The target is a bacterial DUF6970 domain-containing protein, or possibly one domain of it: MYRLGILVFFLLLAGCSSGTQSENPKWVDRMIHQFESEPVGNPPQSIWRYEYQGQIVYYVPPQCCDQFSSLYDAGGDVICAPDGGLTGSGDGRCKDFISQRTAETLIWEDPGTR

The starting binder is an 86-residue miniprotein: QSLIERIIEVLEEMLELAEETGDFKPFYFYAAFIDLLRKGESKEAVRERLSKYSESQLEFMLRSPKRELRRARRRYRRRRRRRRRQ

Modelled complex:
């Protein structure tokens, strides 16, 4: 006599917590800490992540006054200035960044409360 | 001395250190101004751009690069000590 018992265990609660969003590279966390130790910018500083040319990149907008923006690779090396500078058009090294970037993610924005 | 002239002095010190070390990365946000200083009409071009800013913008443009310059100088002194021991 054969008995086929199918016990389906759906008691595995999804212990997949939505993870914290804190898997930044260490250099990004250091940059955030540095910005937090400085006076609040005007506008407040921010850091953004994108996909660009098949890679993860980090964008930091200019703070004021004809400063360059900075686009960093995942290792924290500057690739280019997409915008800012004397003309607002950056350093000319990544003219297609604005039109080609995808997966926009805000990493950090200075809350401005200090 | 005016805020504009003080800012120019800080930018000139950044340029000097970047040329000595061969490393412009610590100053990348200011590279547009540093590039103007490297050209033959350098100070007047920088002065003209800065004259368009408000006093609060000029105060920011003085404090922020002074902080970056101090950080870069500390790093440079550490590298010099290491090379002298080798």
């Amino acid at each position: 006599m054969y008995r086929l018992g199918i016990l389906v265990f759906f008691l595995l609660l999804a212990g997949c917590s939505s993870g914290t969003q804190s898997e930044n590279p260490k250099w990004v966390d250091r940059m955030i800490h540095q910005f937090e130790s400085e006076p609040v910018g005007n506008p407040p500083q921010s850091i953004w992540r994108y996909e660009y040319q098949g890679q993860i990149v980090y964008y930091v907008p200019p703070q004021c006054c004809d400063q360059f923006s900075s686009l960093y690779d995942a290792g924290g090396d500057v690739i280019c200035a997409p915008d800012g500078g004397l003309t607002g058009s950056g350093d000319g090294r990544c003219k297609d960044f604005i039109s080609q970037r995808t997966a926009e993610t805000l990493i950090w924005e200075d809350p401005g409360t200090r | 001395q005016s805020l504009i002239e003080r800012i120019i002095e800080v930018l000139e010190e950044m340029l000097e250190l970047a040329e000595e070390t061969g490393d412009f990365k610590p100053f990348y946000f200011y590279a547009a101004f540093i590039d103007l200083l490297r050209k033959g009409e350098s100070k007047e071009a920088v002065r003209e751009r800065l004259s368009k800013y408000s006093e609060s913008q000029l105060e920011f443009m003085l404090r922020s690069p002074k902080r970056e310059l101090r950080r870069a100088r500390r790093r440079y002194r550490r590298r010099r000590r290491r090379r002298r021991r080798q």

The site consists mostly of target loops. One stretch, from Gln63 to Phe68, includes Cys64, Cys65 and the acidic Asp66. Around it lie Leu86, a patch including Val60, Ser70 and Val78, and an edge bearing Gln34 and Glu38. The binder meets this surface with its second, third and fourth helices and adjoining loops.

All structures and binding effects described here are computed, not measured. Each design is compared with the baseline, the best design up to that point, which is initially the starting binder.

## Design 1: Leu36Phe

Leu36, in the binder's second helix, packs against target Leu86. With phenylalanine here, predicted affinity falls sharply. No reliable complex emerges, perhaps because a rigid ring fits poorly where the smaller leucine sat.

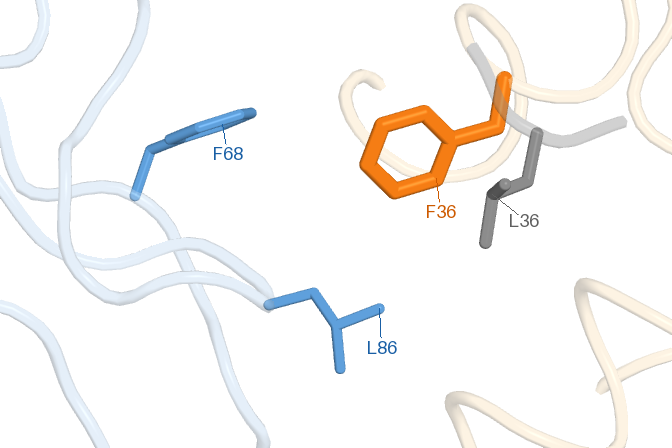
Leu36Phe near target Phe68 and Leu86, with the old side chain gray, the new one orange and target residues blue. Only one of the repeated predictions is pictured each time, with dashes for its possible hydrogen bonds; the description keeps to bonds found in a majority of the models.

## Design 2: Met61Ile

Met61, in the fourth helix, lies against target Cys65 and Gln67. The isoleucine variant is a poorer predicted binder, and its placement is uncertain. Isoleucine branches close to the backbone and may lack the reach and flexibility of methionine.

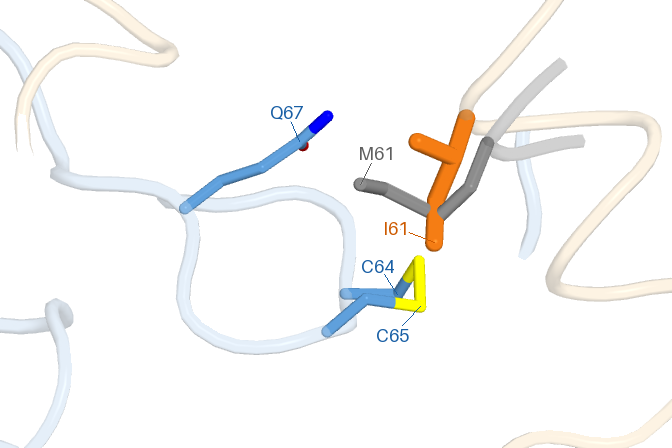
Met61Ile beside target Cys64, Cys65 and Gln67.

## Design 3: Met61Lys and Arg71Lys

The Met61 contact changes along with binder Arg71, which packs on target Gln34 and forms a salt bridge with target Glu38. The design ranks far worse, with no dependable binding mode. Lysine brings charge to a packing position at 61 and shortens the reach at 71, and either could be costly.

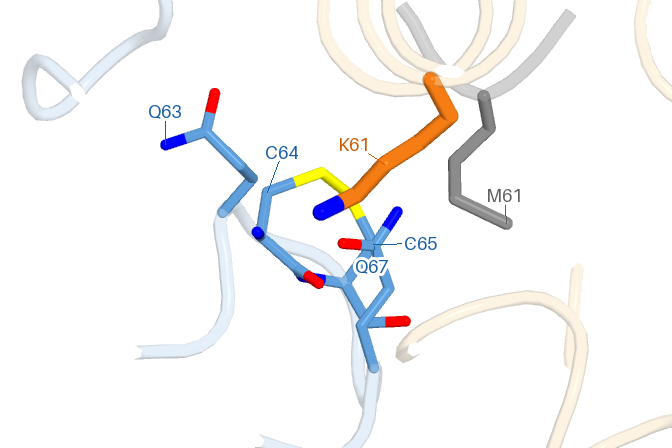
Met61Lys, overlaid on the earlier pose, with target Gln63, Cys64, Cys65 and Gln67.

## Design 4: Leu36Ile and Met61Tyr

These mutations replace the binder side chains resting on target Leu86 and on target Cys65 and Gln67, respectively. The pair is predicted to be strongly deleterious, and the docking is unresolved. Both positions may need a particular shape as well as hydrophobicity.

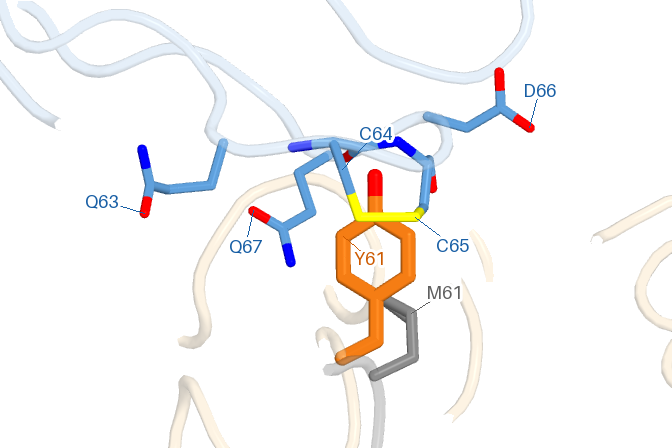
Met61Tyr, overlaid on the earlier pose, with target Gln63 through Gln67.

## Design 5: Phe33Leu and Tyr53Glu

Binder Phe33 packs on target Cys65 and Asp66. Tyr53, in a binder loop, packs on the same cysteine and hydrogen-bonds to its backbone and to Asp66. This design is predicted to bind much worse and has no trustworthy pose. Losing both rings probably weakens packing, and glutamate may repel the target's aspartate.

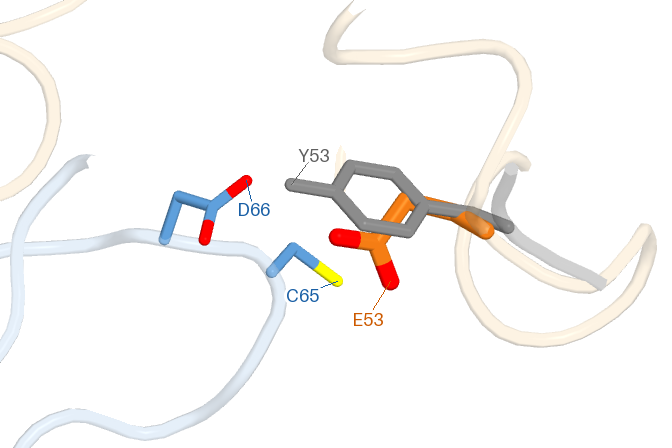
Tyr53Glu, overlaid on the earlier pose, with target Cys65 and Asp66.

## Design 6: Phe60Arg

Phe60, in the fourth helix, covers target Gln63 and Cys64. Arginine lowers predicted affinity and leaves the binder's position in doubt. A long, charged side chain may be hard to accommodate beside these uncharged residues.

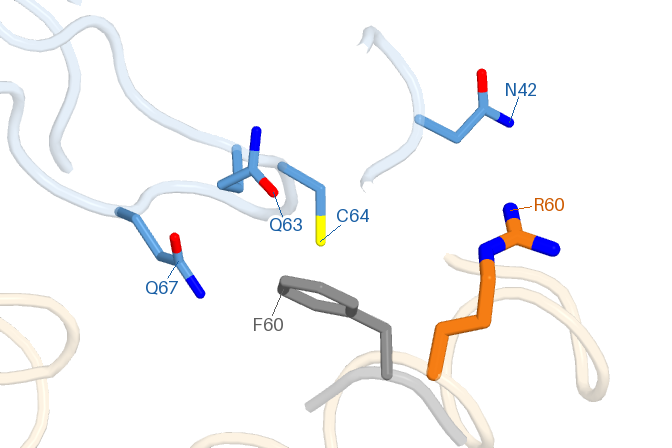
Phe60Arg, overlaid on the earlier pose, with target Asn42, Gln63, Cys64 and Gln67.

## Design 7: Tyr28Gln

Tyr28, in the loop before the second helix, packs on target Phe68, Val78, Cys80 and Ala81, and hydrogen-bonds to target Asp91 and the Ala81 backbone. The glutamine variant is a better predicted binder and becomes the baseline.

Gln28 hydrogen-bonds to the backbone of target Ser69 and packs on target Ser70 and Val78. Nearby, binder Lys25 gains contact with that valine and binder Phe29 with target Phe35, while binder Tyr30 leaves target Gln67. The slimmer amide may let the loop settle more comfortably, despite giving up much of the ring's packing.

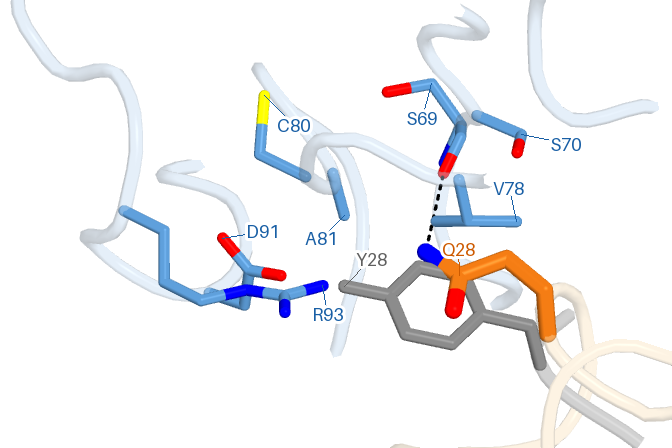
Tyr28Gln among target Ser69, Ser70, Val78, Cys80, Ala81, Asp91 and Arg93.

## Design 8: Ala32Ile and Phe33Leu

In the baseline's second helix, Ala32 touches target Phe68 and Leu86, and Phe33 touches target Cys65 and Asp66. Mutating both gives a much poorer predicted binder that cannot be placed reliably. Crowding at 32, loss of the ring at 33, or both could be responsible.

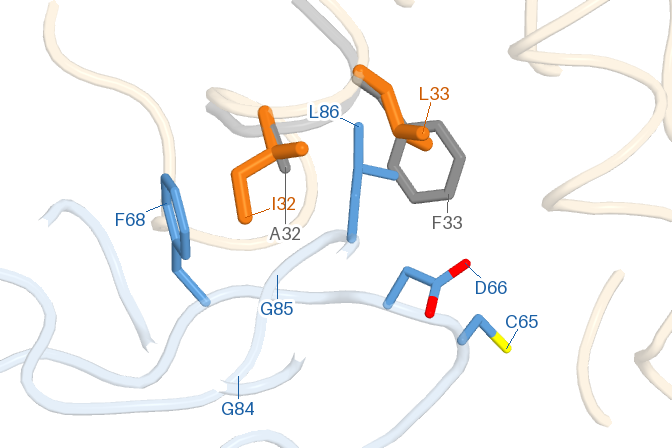
Ala32Ile and Phe33Leu, overlaid on the earlier pose, with target Cys65, Asp66, Phe68 and Gly84 through Leu86.

## Design 9: Phe29Gln and Arg49Met

Binder Phe29 packs on target Phe35, Val60, Gln67 and Ser70, and its backbone hydrogen-bonds to that of target Phe68. Arg49, in the third helix, forms a salt bridge with target Asp66, packs on target Leu86 and bonds to its backbone. Predicted affinity drops steeply, and no convincing complex forms. Glutamine is probably a poor substitute for the ring, and methionine cannot supply arginine's polar bonds.

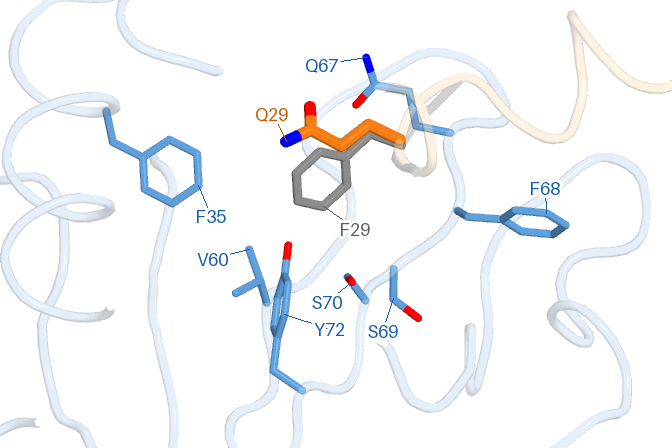
Phe29Gln, overlaid on the earlier pose, with target Phe35, Val60, Gln67 through Ser70 and Tyr72.

## Design 10: Phe33Tyr and Phe60Gln

Binder Phe33 rests on target Cys65 and Asp66, while binder Phe60 now spans target Pro39 to Gly41, Gln63 and Cys64. The combination is predicted to be beneficial, and both mutations join Tyr28Gln in the baseline.

Tyr33 keeps the ring's packing and adds hydrogen bonds to target Asp66 and the Cys65 backbone. Gln60 trades its packing for a hydrogen bond to the backbone of target Asn42. Elsewhere, binder Tyr30 returns to target Gln67, and binder Lys25 loses its salt bridge with target Asp77. The new hydrogen bonds plausibly explain the gain, but neither mutation can be credited alone.

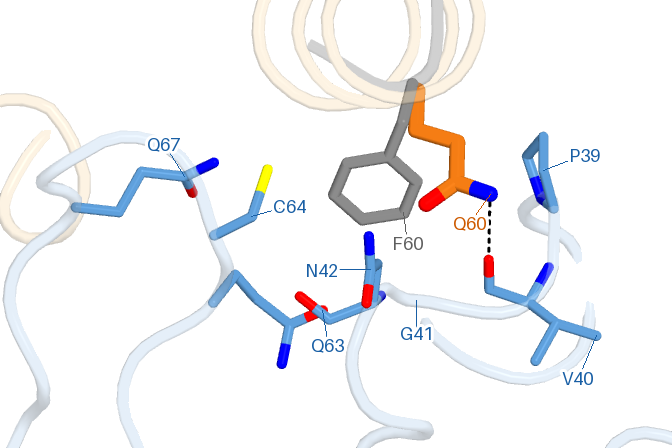
Phe60Gln near target Pro39 through Asn42, Gln63, Cys64 and Gln67.

## Design 11: Ala32Leu and Arg49Ala

Binder Ala32 sits against target Phe68 and Leu86, and binder Arg49 links target Asp66 and Leu86. The double mutant ranks far worse. The binder shifts, neither new residue holds a stable contact, and binder Phe29 loses its backbone bond to target Phe68. Added bulk may push the helix away just as the arginine tether is removed.

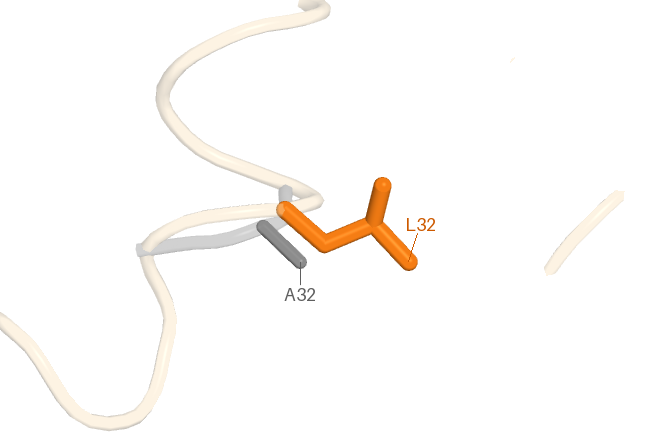
Ala32Leu, with the earlier binder overlaid on the new pose and no target residues drawn.

## Design 12: Phe29Leu and Ala32Val

Binder Phe29 packs on target Val60 and Ser70, and binder Ala32 on target Phe68 and Leu86. The result is a far poorer predicted binder. Leu29 keeps the backbone bond to target Phe68 but loses the ring's packing. Val32 additionally touches target Asp66 and Gly85, yet binder Arg49 loses its salt bridge and backbone bond, and binder Leu36 leaves target Leu86. Extra contacts at one position may thus displace more useful ones nearby.

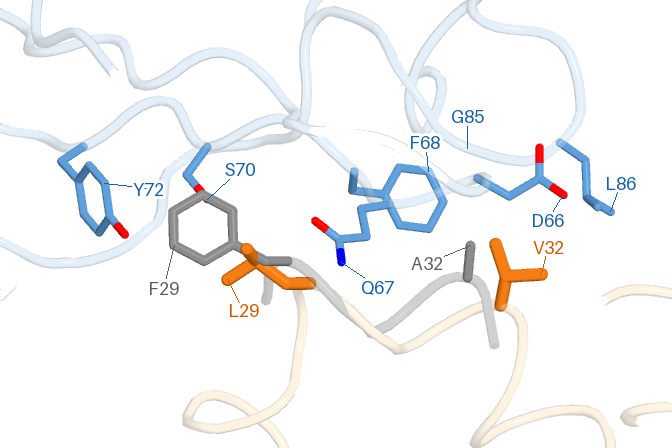
Phe29Leu and Ala32Val with target Asp66, Gln67, Phe68, Ser70, Tyr72, Gly85 and Leu86.

## Design 13: Tyr30Leu and Tyr53Ile

Binder Tyr30 leans on target Gln67, while binder Tyr53 packs on target Cys65 and hydrogen-bonds to target Asp66. The design is predicted to bind much worse, and its orientation is uncertain. Isoleucine cannot make that hydrogen bond, although the change at 30 may also contribute.

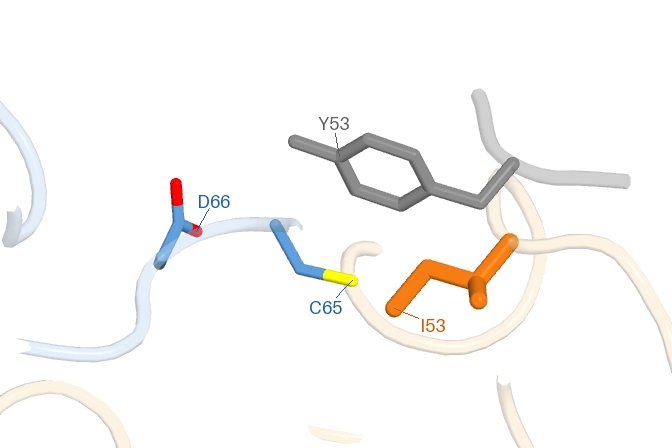
Tyr53Ile beside target Cys65 and Asp66.

## Design 14: Gln28Glu and Lys52His

Binder Gln28 bonds to the target's Ser69 backbone and packs on its Ser70 and Val78. Lys52, in the third helix, only grazes target Asp66. These mutations are predicted to be highly deleterious, with no well-defined complex. Glutamate lacks glutamine's hydrogen-bond donor, and both changes make the binder more negative against an acidic site.

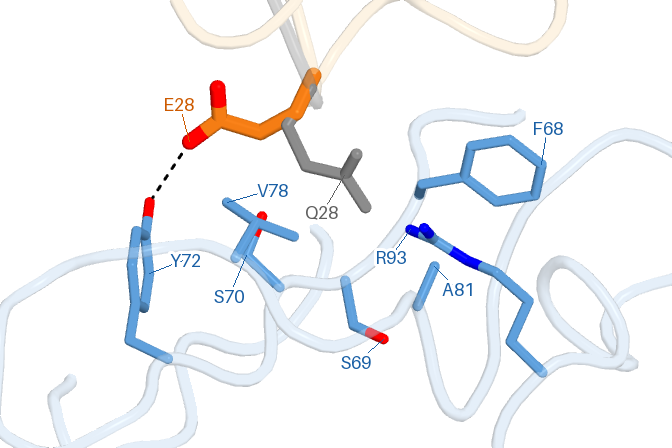
Gln28Glu among target Phe68, Ser69, Ser70, Tyr72, Val78, Ala81 and Arg93.

## Design 15: Ala31Met and Ser64Lys

Ala31, in the second helix, touches target Phe68, and Ser64, in the fourth, hydrogen-bonds to target Glu38. Predicted affinity rises sharply, and both mutations enter the baseline.

Met31 still packs on target Phe68, while Lys64 only brushes target Glu38, Gly41 and Gln63. Binder Lys25, Gln57 and Met61 gain packing on target Val78, Cys65 and Gln67, respectively, and binder Tyr33 loses its packing on Cys65. Methionine may cover the aromatic ring more fully, and lysine may complement the nearby negative charge. The contacts alone do not explain so large a gain or separate the two effects.

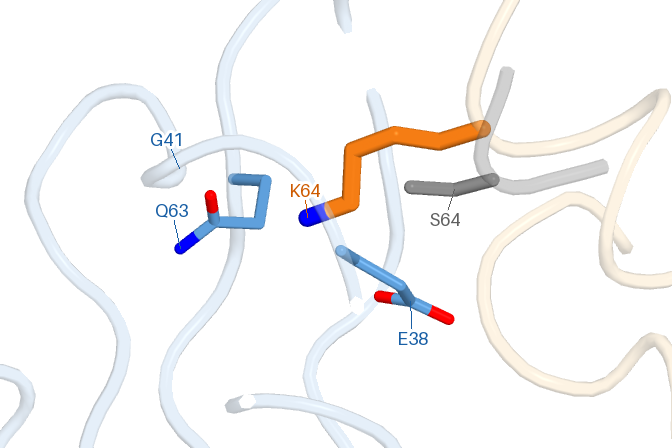
Ser64Lys near target Glu38, Gly41 and Gln63.

## Design 16: Leu36Tyr and Tyr53Ile

Binder Leu36 meets target Leu86, and binder Tyr53 packs on target Cys65 and Asp66, hydrogen-bonding to the latter. This pair ranks far worse and yields no reliable pose. It repeats two likely problems: a bulky ring at 36 and no partner for the aspartate at 53.

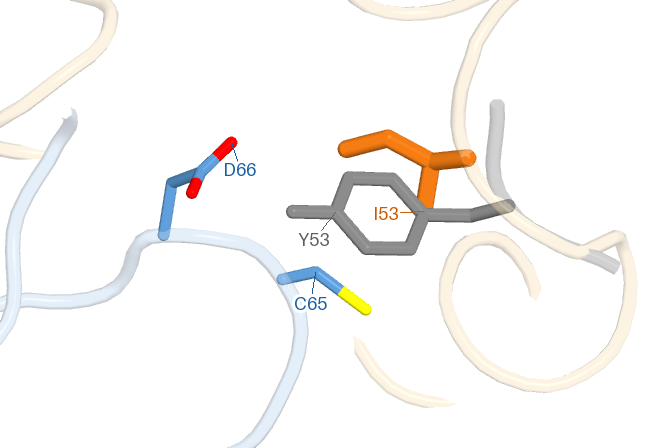
Tyr53Ile, overlaid on the earlier pose, with target Cys65 and Asp66.

## Design 17: Tyr33Ile

Binder Tyr33 packs on target Asp66 and hydrogen-bonds to it and to the target's Cys65 backbone. Isoleucine causes a large fall in predicted affinity. Ile33 makes no lasting contact, and the binder moves, with its Gln28 leaving target Ser69 and Ser70 for Arg93. This single mutation suggests that the ring and its hydroxyl help fix the whole pose.

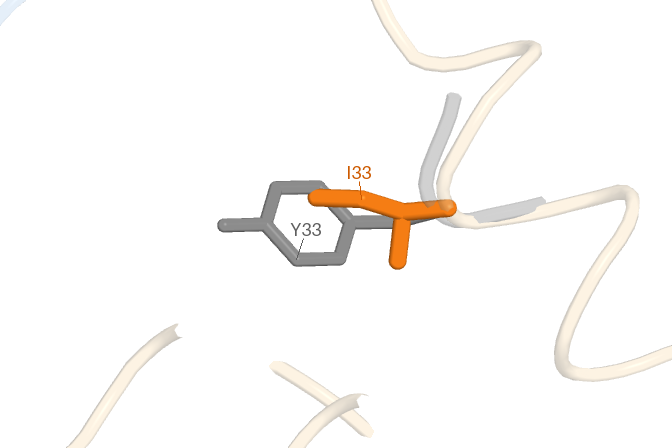
Tyr33Ile, with the earlier binder overlaid on the new pose and no target residues drawn.

## Design 18: Phe29Pro and Tyr53Lys

Binder Phe29 packs on target Val60 and Ser70, and binder Tyr53 engages target Cys65 and Asp66. The variant is predicted to bind worse. Pro29 retains the backbone bond to target Phe68 but packs on target Gln67 instead. Lys53 still touches Cys65 and forms a salt bridge with Asp66. Keeping these polar links may limit the damage from losing both rings.

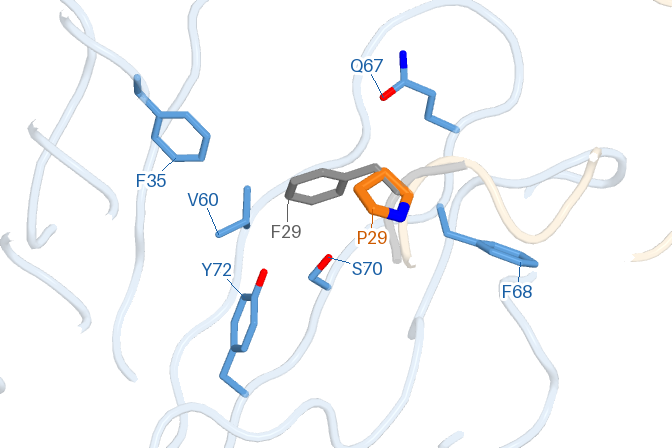
Phe29Pro with target Phe35, Val60, Gln67, Phe68, Ser70 and Tyr72.

## Design 19: Ala32Ile

Binder Ala32 lies against target Phe68. Isoleucine alone makes a much poorer predicted binder. The pose changes and Ile32 keeps no consistent contact, while binder Tyr33 and Leu36 lose target Asp66 and Leu86, respectively. The helix probably approaches too closely here to admit a larger side chain.

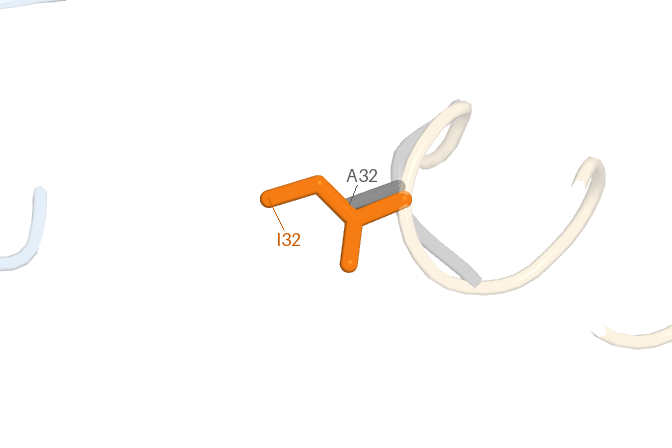
Ala32Ile, with the earlier binder overlaid on the new pose and no target residues drawn.

## What the predictions favor

The best overall is design 15, carrying Tyr28Gln, Ala31Met, Phe33Tyr, Phe60Gln and Ser64Lys. It ranks far better than the starting binder, and its interface is modelled with confidence.

Its sequence is: QSLIERIIEVLEEMLELAEETGDFKPFQFYMAYIDLLRKGESKEAVRERLSKYSESQLEQMLRKPKRELRRARRRYRRRRRRRRRQ

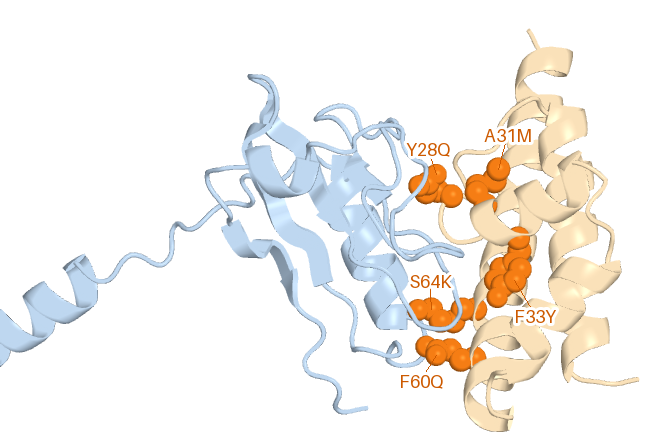
The final complex, with the target pale blue, the binder pale orange and side chains that differ from the start as orange spheres.

The predictions favor a binder that surrounds target Cys65 and Asp66 with tyrosines at 33 and 53 and arginine at 49, combining packing with hydrogen bonds and a salt bridge. Beside target Phe68, they favor a small alanine at 32, with room for methionine at 31. Binder Phe29 supplies a ring for target Val60 and Ser70, Leu36 fits target Leu86, and the flexible Met61 lies on target Gln67. Neutral amides suit binder positions 28 and 60, while Lys64 and Arg71 place positive charge near target Glu38.

Single mutations argue against isoleucine at 32, 33 or 61, phenylalanine at 36 and arginine at 60. Paired mutations, whose effects are harder to assign, also discourage glutamate at 28 or 53 and removal of Phe29, Arg49 or Tyr53.